The binder covers a compact patch of the target where aromatic and aliphatic side chains sit among charged ones. The target is a phage protein from Solobacterium, possibly one domain of a longer chain. The binder is a 90-residue, four-helix minibinder. Nothing here has been tested at the bench: the structures and every effect on binding are a model's predictions.

Target sequence: MHERRKGMVQVKVTQDYFDRERDKLMNVDDQFECSQERAELLTMFGVVKIVREDEEIIEETEVTAEE

Starting design: SEEKLKELLEILDFFIKTVRNKPEDAKELNKVLMALFLYIYEGVDDGELIAKLMKEIRKFKKSKDKNKESFIKFLEELKKIVEESMKKLQ

The two are predicted to dock like this:
């Protein structure tokens, strides 16, 4: 699992929308980082979901070469 | 400002295209409505314009015919409101 840093979260777009902070049209499946507060707002309107941190363990970034 | 109104017109056209590409499914159409509401919520600074747009939004929310055709007509009515506001600036 990757650790979130300083209140930033990764989100994935689930509905096309215009993002005023990025000043551009976002399409389904686009991913980006934003503040936790922004992610919660966008989630409330149903246009993104927060990406789960299933791969957020830093030590797991290595491939199998260490084994 | 006139550039903000032009941007809003472009965004409304984007939503019309989005609705045309959606299945005829109330849940999917509601996602588009929420994305539109987010856009208006965050960015329309003109209180008179906001009031006119919200009046149309409330009218659409109360309507019984929520399908792609009615949604596109609703978006076109929002465009007319914006176009009228642009004419006042010119």
């Amino acid at each position: 699992m990757h650790e979130r840093r300083k209140g930033m979260v990764q989100v994935k777009v689930t509905q096309d929308y215009f993002d005023r902070e990025r000043d551009k049209l976002m399409n389904v499946d686009d991913q980006f980082e934003c503040s936790q507060e922004r992610a919660e707002l966008l989630t409330m309107f149903g246009v993104v979901k927060i990406v789960r941190e299933d791969e957020e363990i830093i030590e797991e970034t290595e491939v199998t070469a260490e084994e | 400002s006139e550039e903000k109104l032009k941007e809003l017109l472009e965004i409304l056209d984007f939503f019309i295209k989005t609705v045309r590409n959606k299945p005829e499914d109330a849940k999917e159409l509601n996602k588009v409505l929420m994305a539109l509401f987010l856009y208006i919520y965050e960015g329309v600074d003109d209180g008179e314009l906001i009031a006119k747009l919200m009046k149309e939004i409330r009218k659409f929310k109360k309507s019984k015919d929520k399908n792609k055709e009615s949604f596109i007509k609703f978006l076109e009515e929002l465009k007319k409101i914006v176009e009228e506001s642009m004419k006042k600036l010119q």

On the target, Y17, F18, D23 and L25 lie in strands; R38, L41, L42, M44 and F45 in helices; and T14, Q15, D16, R20 and V47 in loops. The starting design meets them with helices 1 and 2. In the model, binder L38 packs on Y17, F45 and V47, while M34, F37 and Y41 also pack on F45, and A35 packs on Y17. I11 packs on F18, and F14 on D16 and L25. Around this greasy center, E42 forms a salt bridge with target R38, K22 hydrogen-bonds to Q15, and K31 packs on Q15. E7 sits uneasily near D23, which is also negative.

Each variant below changes the template, meaning the best design so far.

The first variant is F14->Y + Y39->F + E42->R. In the template, F14 packs on D16 and L25, Y39 packs on F18 and R20 with a backbone hydrogen bond to R20, and E42 pairs with R38. The variant is predicted to strongly destabilize the complex, so the template stays. The model finds no trustworthy placement for it. Arginine at 42 would set positive against positive at target R38, a likely cost, though the three edits cannot be separated.

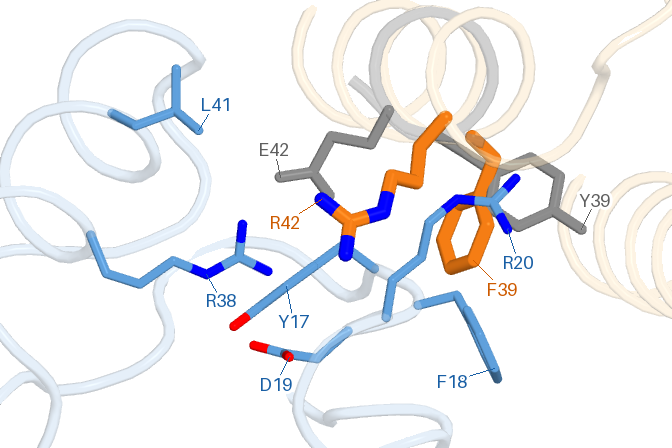
Close-up of E42->R and Y39->F on the earlier pose, near target R20, R38 and L41, with the old side chains gray, the new ones orange and the target's blue. In every panel, a dashed line is a polar contact in that particular model; some don't hold up in repeat predictions, and the text doesn't count them.

Next comes F37->L + R58->N. F37, in helix 2, packs on target F45; R58, in helix 3, has no steady target contact. The pair is predicted to strongly stabilize the complex, and both edits enter the template. L37 still packs on F45, and N58 still touches nothing steadily. Elsewhere, E7 gains a salt bridge with target R20 and Y41 now packs on L41 too, while Y39 loses its packing on R20 and its backbone hydrogen bond there. Leucine remains greasy enough for F45, but the contacts do not show which edit brings the gain.

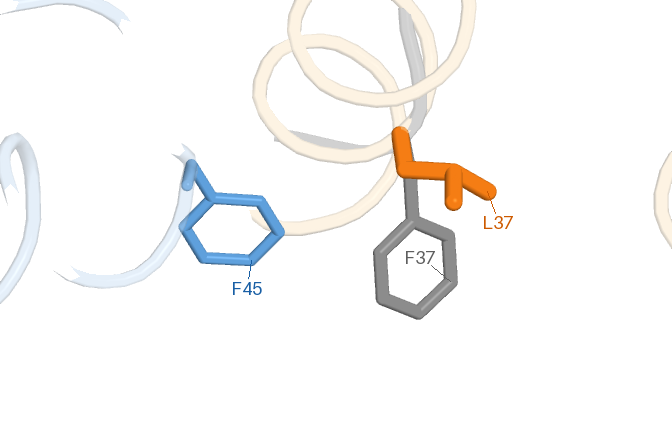
Close-up of F37->L beside target F45.

In E28->M + K31->L, both edits fall in helix 2 near target Q15: E28 only grazes it, and K31 packs on it. A strong destabilization of the complex is predicted, and the template is unchanged. No reliable contacts can be read for the new residues. Two greasy side chains beside a polar glutamine may be a poor match.

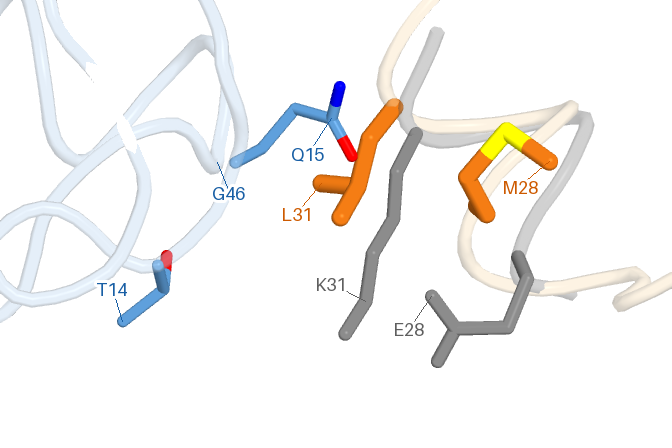
Close-up of K31->L and E28->M on the earlier pose, near target T14, Q15 and G46.

The variant K31->T + L37->W alters the lysine packed on Q15 and the leucine packed on F45. It too is predicted to destabilize the complex strongly; neither edit is kept. The predicted pose is too uncertain to show what T31 or W37 touches. Tryptophan is much larger than leucine and may crowd this spot, but the threonine could equally be at fault.

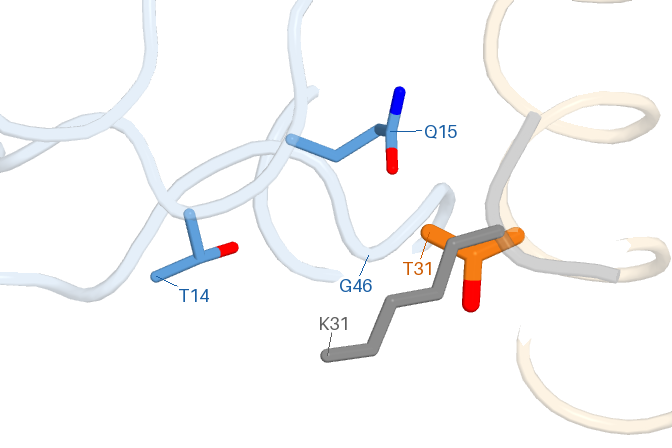
Close-up of K31->T near target T14, Q15 and G46.

With E7->L + V32->P, the edits reach both binding helices. E7 holds the salt bridge with target R20 while lying close to D23, and V32 makes only slight contact with Q15. The complex is predicted to be strongly destabilized, leaving the template as it was. The model cannot place the variant with confidence. Proline tends to break helices, which could be enough by itself, although leucine also gives up the charge that pairs with R20.

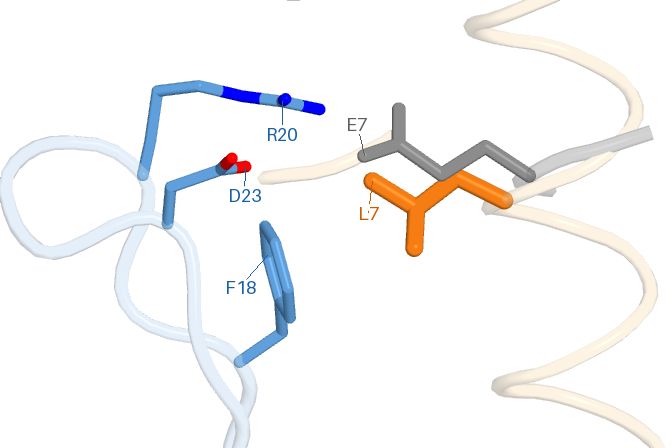
Close-up of E7->L on the earlier pose, near target F18, R20 and D23.

E7->T + Y39->F touches the same glutamate and a tyrosine that packs on F18 and hydrogen-bonds to target R20. This variant is predicted to destabilize the complex, plainly rather than drastically, and the template stands. The pose is readable here: T7 has no steady contact, while F39 still packs on F18. Both edits remove polar partners of R20, which probably explains the loss, without showing how it divides between them.

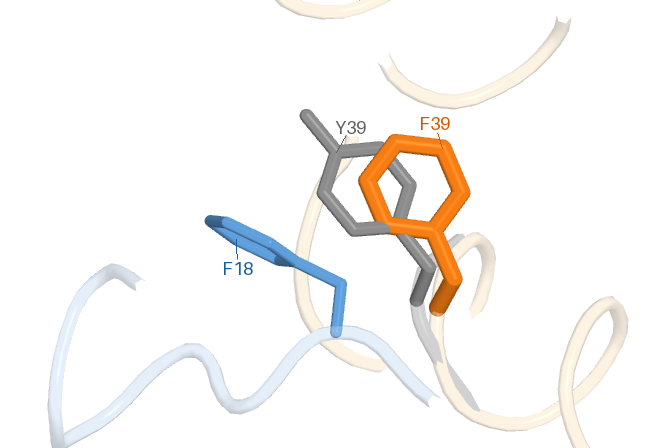
Close-up of Y39->F beside target F18, with the old binder laid onto the new pose.

K31->L + Y39->Q + E42->Y changes three helix 2 residues: K31 on Q15, Y39 on F18 and R20, and E42, which now packs on R20 as well as pairing with R38. Strong destabilization of the complex is the prediction, so nothing is carried forward. The new contacts stay unresolved. Tyrosine has no negative charge to offer R38, one plausible cost among three edits.

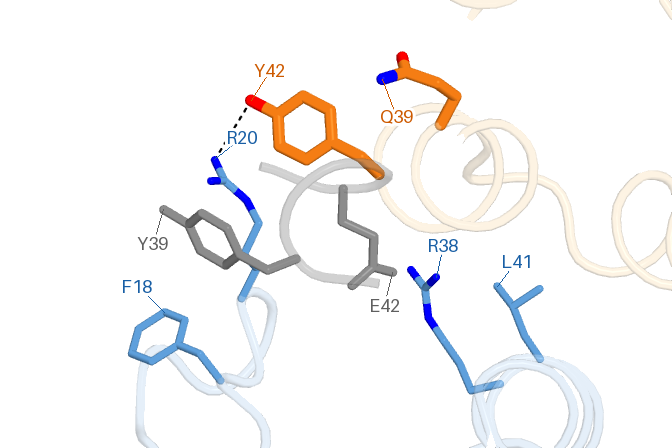
Close-up of E42->Y and Y39->Q near target F18, R20, R38 and L41.

In K31->L + L37->V + E42->D, the template residues touch Q15, F45, and the R20 and R38 pair, respectively. The variant is predicted to strongly destabilize the complex; the template remains. Again there is no dependable pose. Aspartate keeps the charge of E42 but is shorter, and valine is smaller than leucine, so reduced reach may contribute.

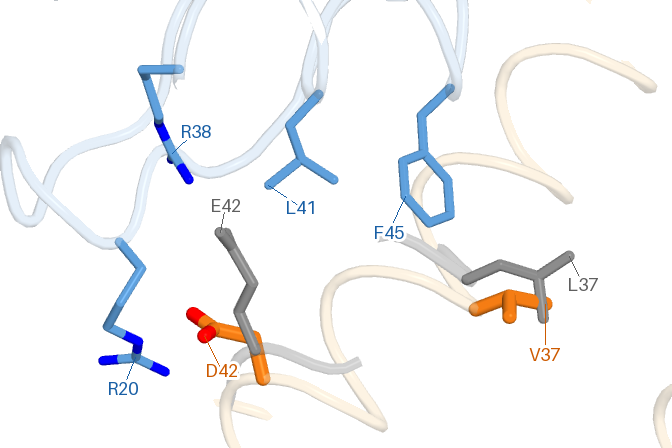
Close-up of E42->D and L37->V on the earlier pose, near target R20, R38, L41 and F45.

E7->K + E42->A replaces both glutamates that form salt bridges, E7 with target R20 and E42 with R38. The model predicts a strongly destabilized complex, and the template keeps both glutamates. Where K7 and A42 would settle is unclear. The likely reason is charge: two acids that face arginines are gone, and one has become a base.

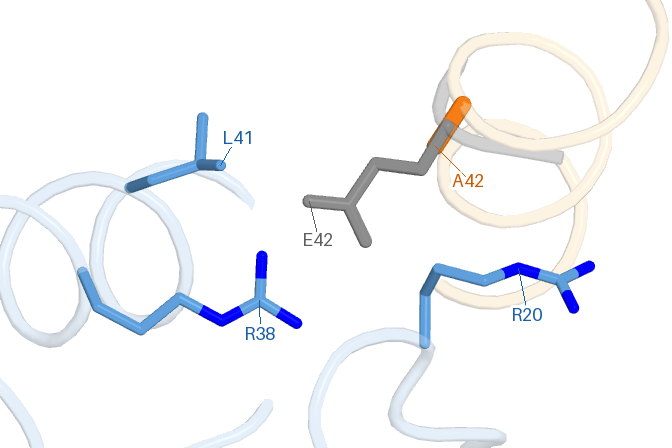
Close-up of E42->A on the earlier pose, near target R20, R38 and L41.

The variant E7->Q + L38->D pairs an edit at the R20 salt bridge with one at the greasy center, where L38 packs on Y17, F45 and V47. It is predicted to destabilize the complex strongly and is set aside. Its contacts cannot be trusted. A charged aspartate among such greasy neighbors is a probable cause, though E7->Q also removes a charge.

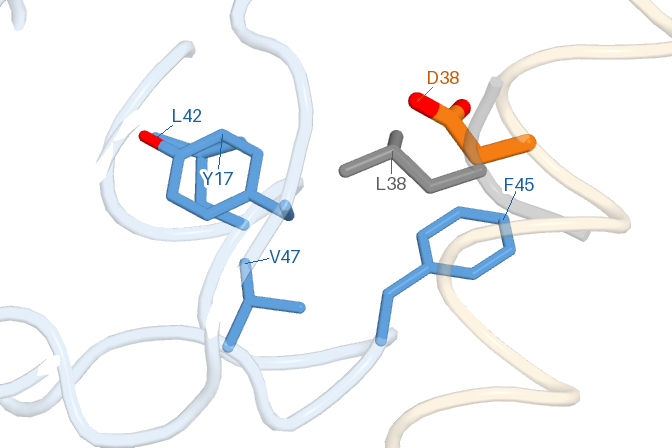
Close-up of L38->D on the earlier pose, near target Y17, L42, F45 and V47.

E7->L + E28->D + L38->E works on the same two sites and adds E28, which brushes Q15. The complex is again predicted to be strongly destabilized, with no change to the template. The model offers no firm pose. Glutamate at 38 poses the same problem of a charge in greasy surroundings, but the other edits may add to it.

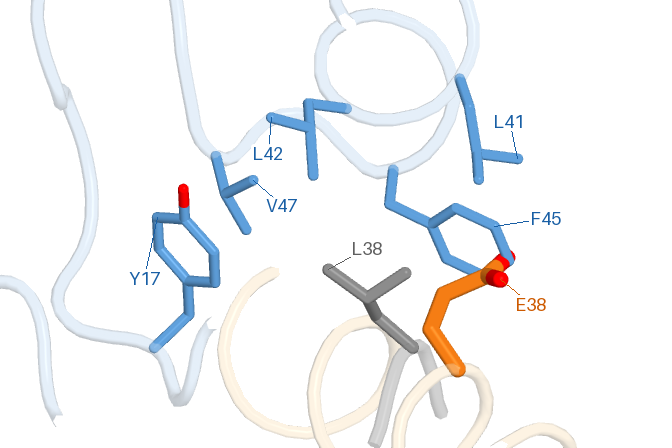
Close-up of L38->E on the earlier pose, near target Y17, L41, L42, F45 and V47.

K22->R + K31->R swaps lysine for arginine twice. K22 hydrogen-bonds to Q15, and K31 packs on it. Strong destabilization of the complex is predicted, and both lysines stay in the template. No settled contacts emerge. Since the positive charge is kept at both positions, the contacts do not explain the size of the loss.

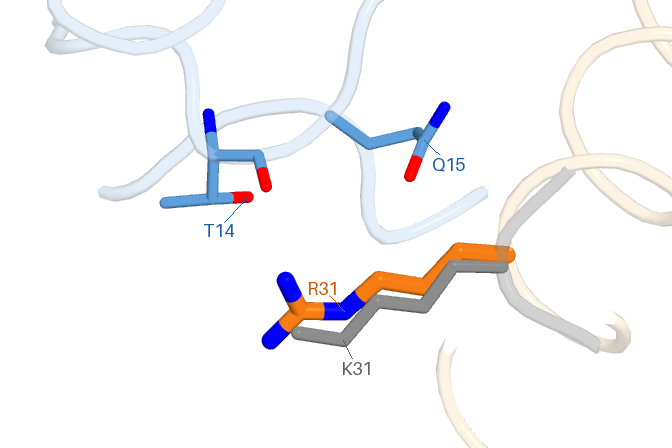
Close-up of K31->R on the earlier pose, near target T14 and Q15.

For G43->S + D45->E + V82->A, only G43 lies near the target, lightly touching R20; D45 and V82 have no steady contact. This variant is predicted to stabilize the complex, and all three edits join the template. S43 hydrogen-bonds to target R20, whereas E45 and A82 remain without steady contact. Y39 loses its hydrogen bond to R20, and K4 comes close to R20 with a like charge. The serine's polar side chain gives R20 a partner that glycine could not, a likely but unisolated source of the gain.

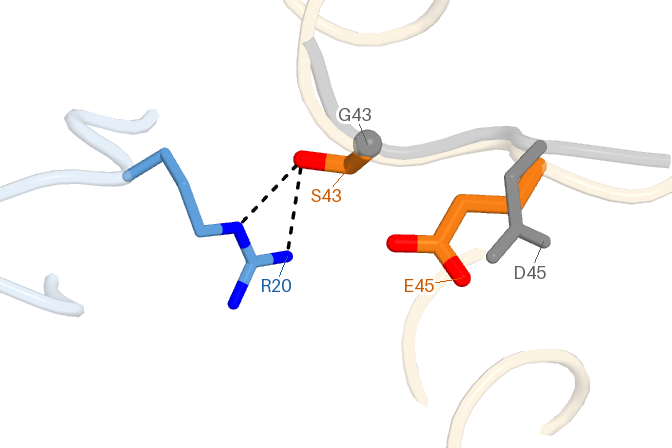
Close-up of G43->S and D45->E near target R20.

K4->E + S43->N follows up around target R20, where K4 is an unfavorable positive neighbor and S43 a hydrogen-bond partner. The pair is predicted to destabilize the complex plainly, so K4 and S43 remain. E4 makes no steady contact, while N43 keeps the hydrogen bond to R20 and packs on F18 and R20. These contacts look no poorer, so they do not explain the result.

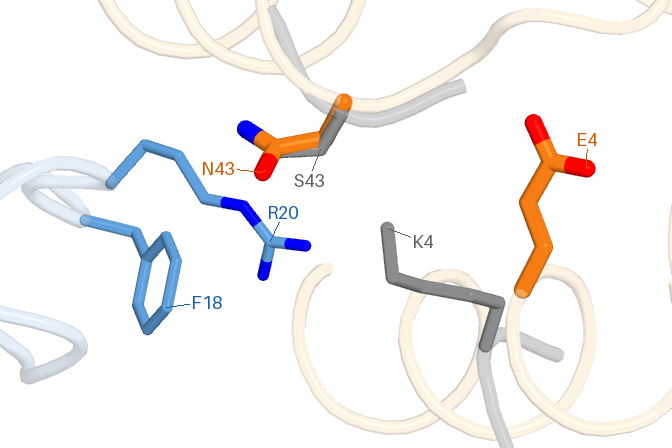
Close-up of S43->N and K4->E near target F18 and R20.

K31->R + Y39->F + K61->M combines the lysine on Q15, the tyrosine on F18, and a helix 3 lysine without steady target contact. It is predicted to strongly destabilize the complex, and the template does not change. The variant's pose is not reliable. Arginine keeps the charge and phenylalanine the aromatic ring, so the reason is not evident from the contacts.

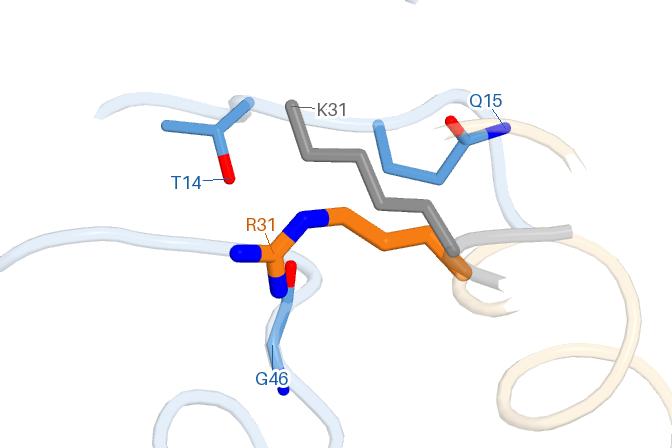
Close-up of K31->R on the earlier pose, near target T14, Q15 and G46.

In F15->L + V32->T + Y39->F, the first two residues make only marginal contact, F15 with D16 and V32 with Q15, while Y39 packs on F18. Even so, the complex is predicted to be strongly destabilized; the template holds. The model gives no clear view of the new side chains, and the old contacts do not account for so large an effect.

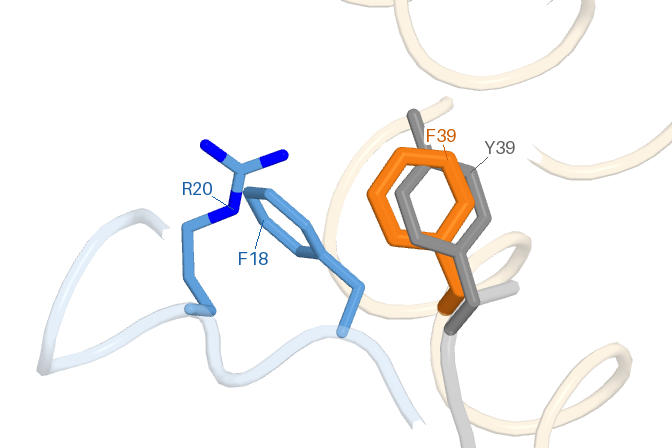
Close-up of Y39->F on the earlier pose, near target F18 and R20.

E7->K + F15->Y + L38->I changes the partner of target R20, the residue grazing D16, and the leucine at the greasy center. The prediction is a strongly destabilized complex, and the template is retained. This time the contacts are legible: K7 packs on F18, Y15 hydrogen-bonds to the backbone of D16, and I38 keeps F45 and V47 but loses Y17. Y41 also loses L41 and F45, and K4 is no longer close to R20. The missing salt bridge and thinner greasy packing probably outweigh the new hydrogen bond.

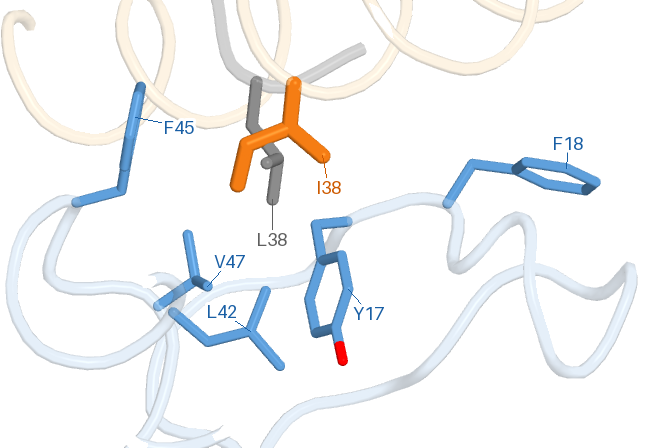
Close-up of L38->I near target Y17, F18, L42, F45 and V47.

E7->K + L38->E reverses the charge that pairs with target R20 and places an acid where L38 packs on Y17, F45 and V47. The variant is predicted to destabilize the complex strongly, so neither edit is kept. No confident arrangement is found. Both changes put charge where it seems unwelcome, and their shares cannot be told apart.

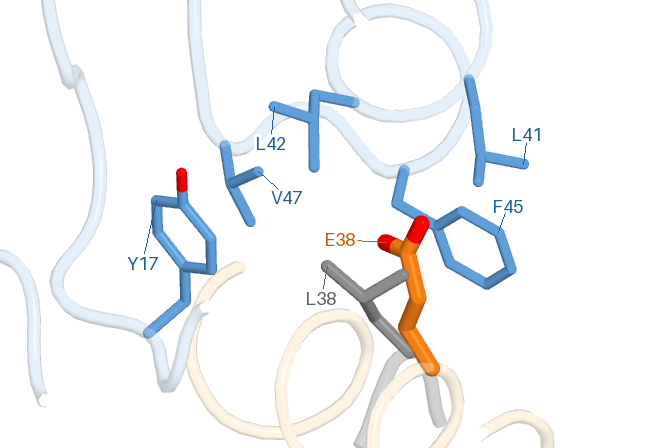
Close-up of L38->E on the earlier pose, near target Y17, L41, L42, F45 and V47.

I11->P + F14->I + K22->R alters the helix 1 residues on F18 and on D16 and L25, plus the loop lysine bonded to Q15. Strong destabilization of the complex is predicted, and the template is left intact. The new contacts cannot be read. Proline within helix 1 is the likeliest culprit, since it tends to disrupt helices, but this is not isolated.

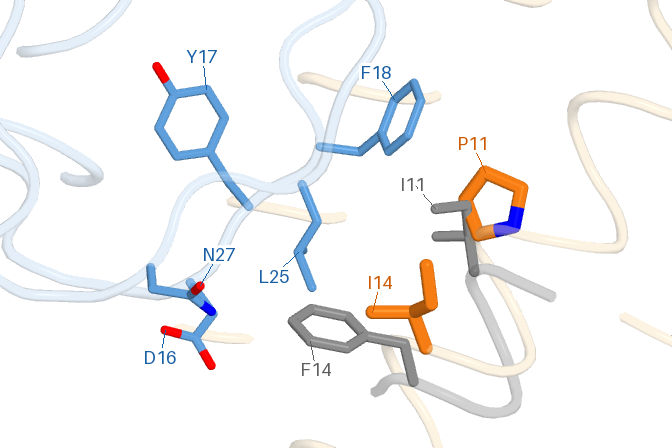
Close-up of F14->I and I11->P near target D16, Y17, F18, L25 and N27.

The overall best design is therefore the starting design with F37->L + R58->N + G43->S + D45->E + V82->A. It is predicted to be strongly stabilized relative to the start, with a confidently modelled interface.

Final design: SEEKLKELLEILDFFIKTVRNKPEDAKELNKVLMALLLYIYESVEDGELIAKLMKEINKFKKSKDKNKESFIKFLEELKKIAEESMKKLQ

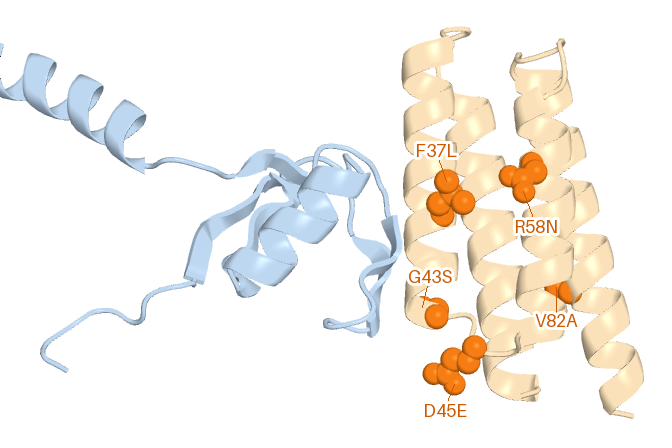
The whole final complex, with the target pale blue, the binder pale orange, and the side chains that differ from the start shown as orange spheres.

The predictions favor a binder that puts a greasy core on this target and acids beside its arginines. Binder L38 anchors the core against Y17, F45 and V47: aspartate, glutamate and even isoleucine there come with strong losses, though always alongside an edit at E7. At 37, leucine is favored over the original phenylalanine, while variants with tryptophan or valine fare badly; all of these arrive with other edits. I11 and F14 supply greasy contact from helix 1, where proline is best avoided.

E7 and E42 should stay glutamate, to pair with target R20 and R38. No replacement tried at either helps, and even the shorter acid at 42 appears in a losing variant. S43 adds a polar partner for R20, and asparagine is no improvement in its one, combined test. Y39 is best left as tyrosine, and K31 as lysine beside Q15, although the contacts do not fully explain why. Since no edit is tested alone, these remain preferences for whole combinations, not proven rules for single residues.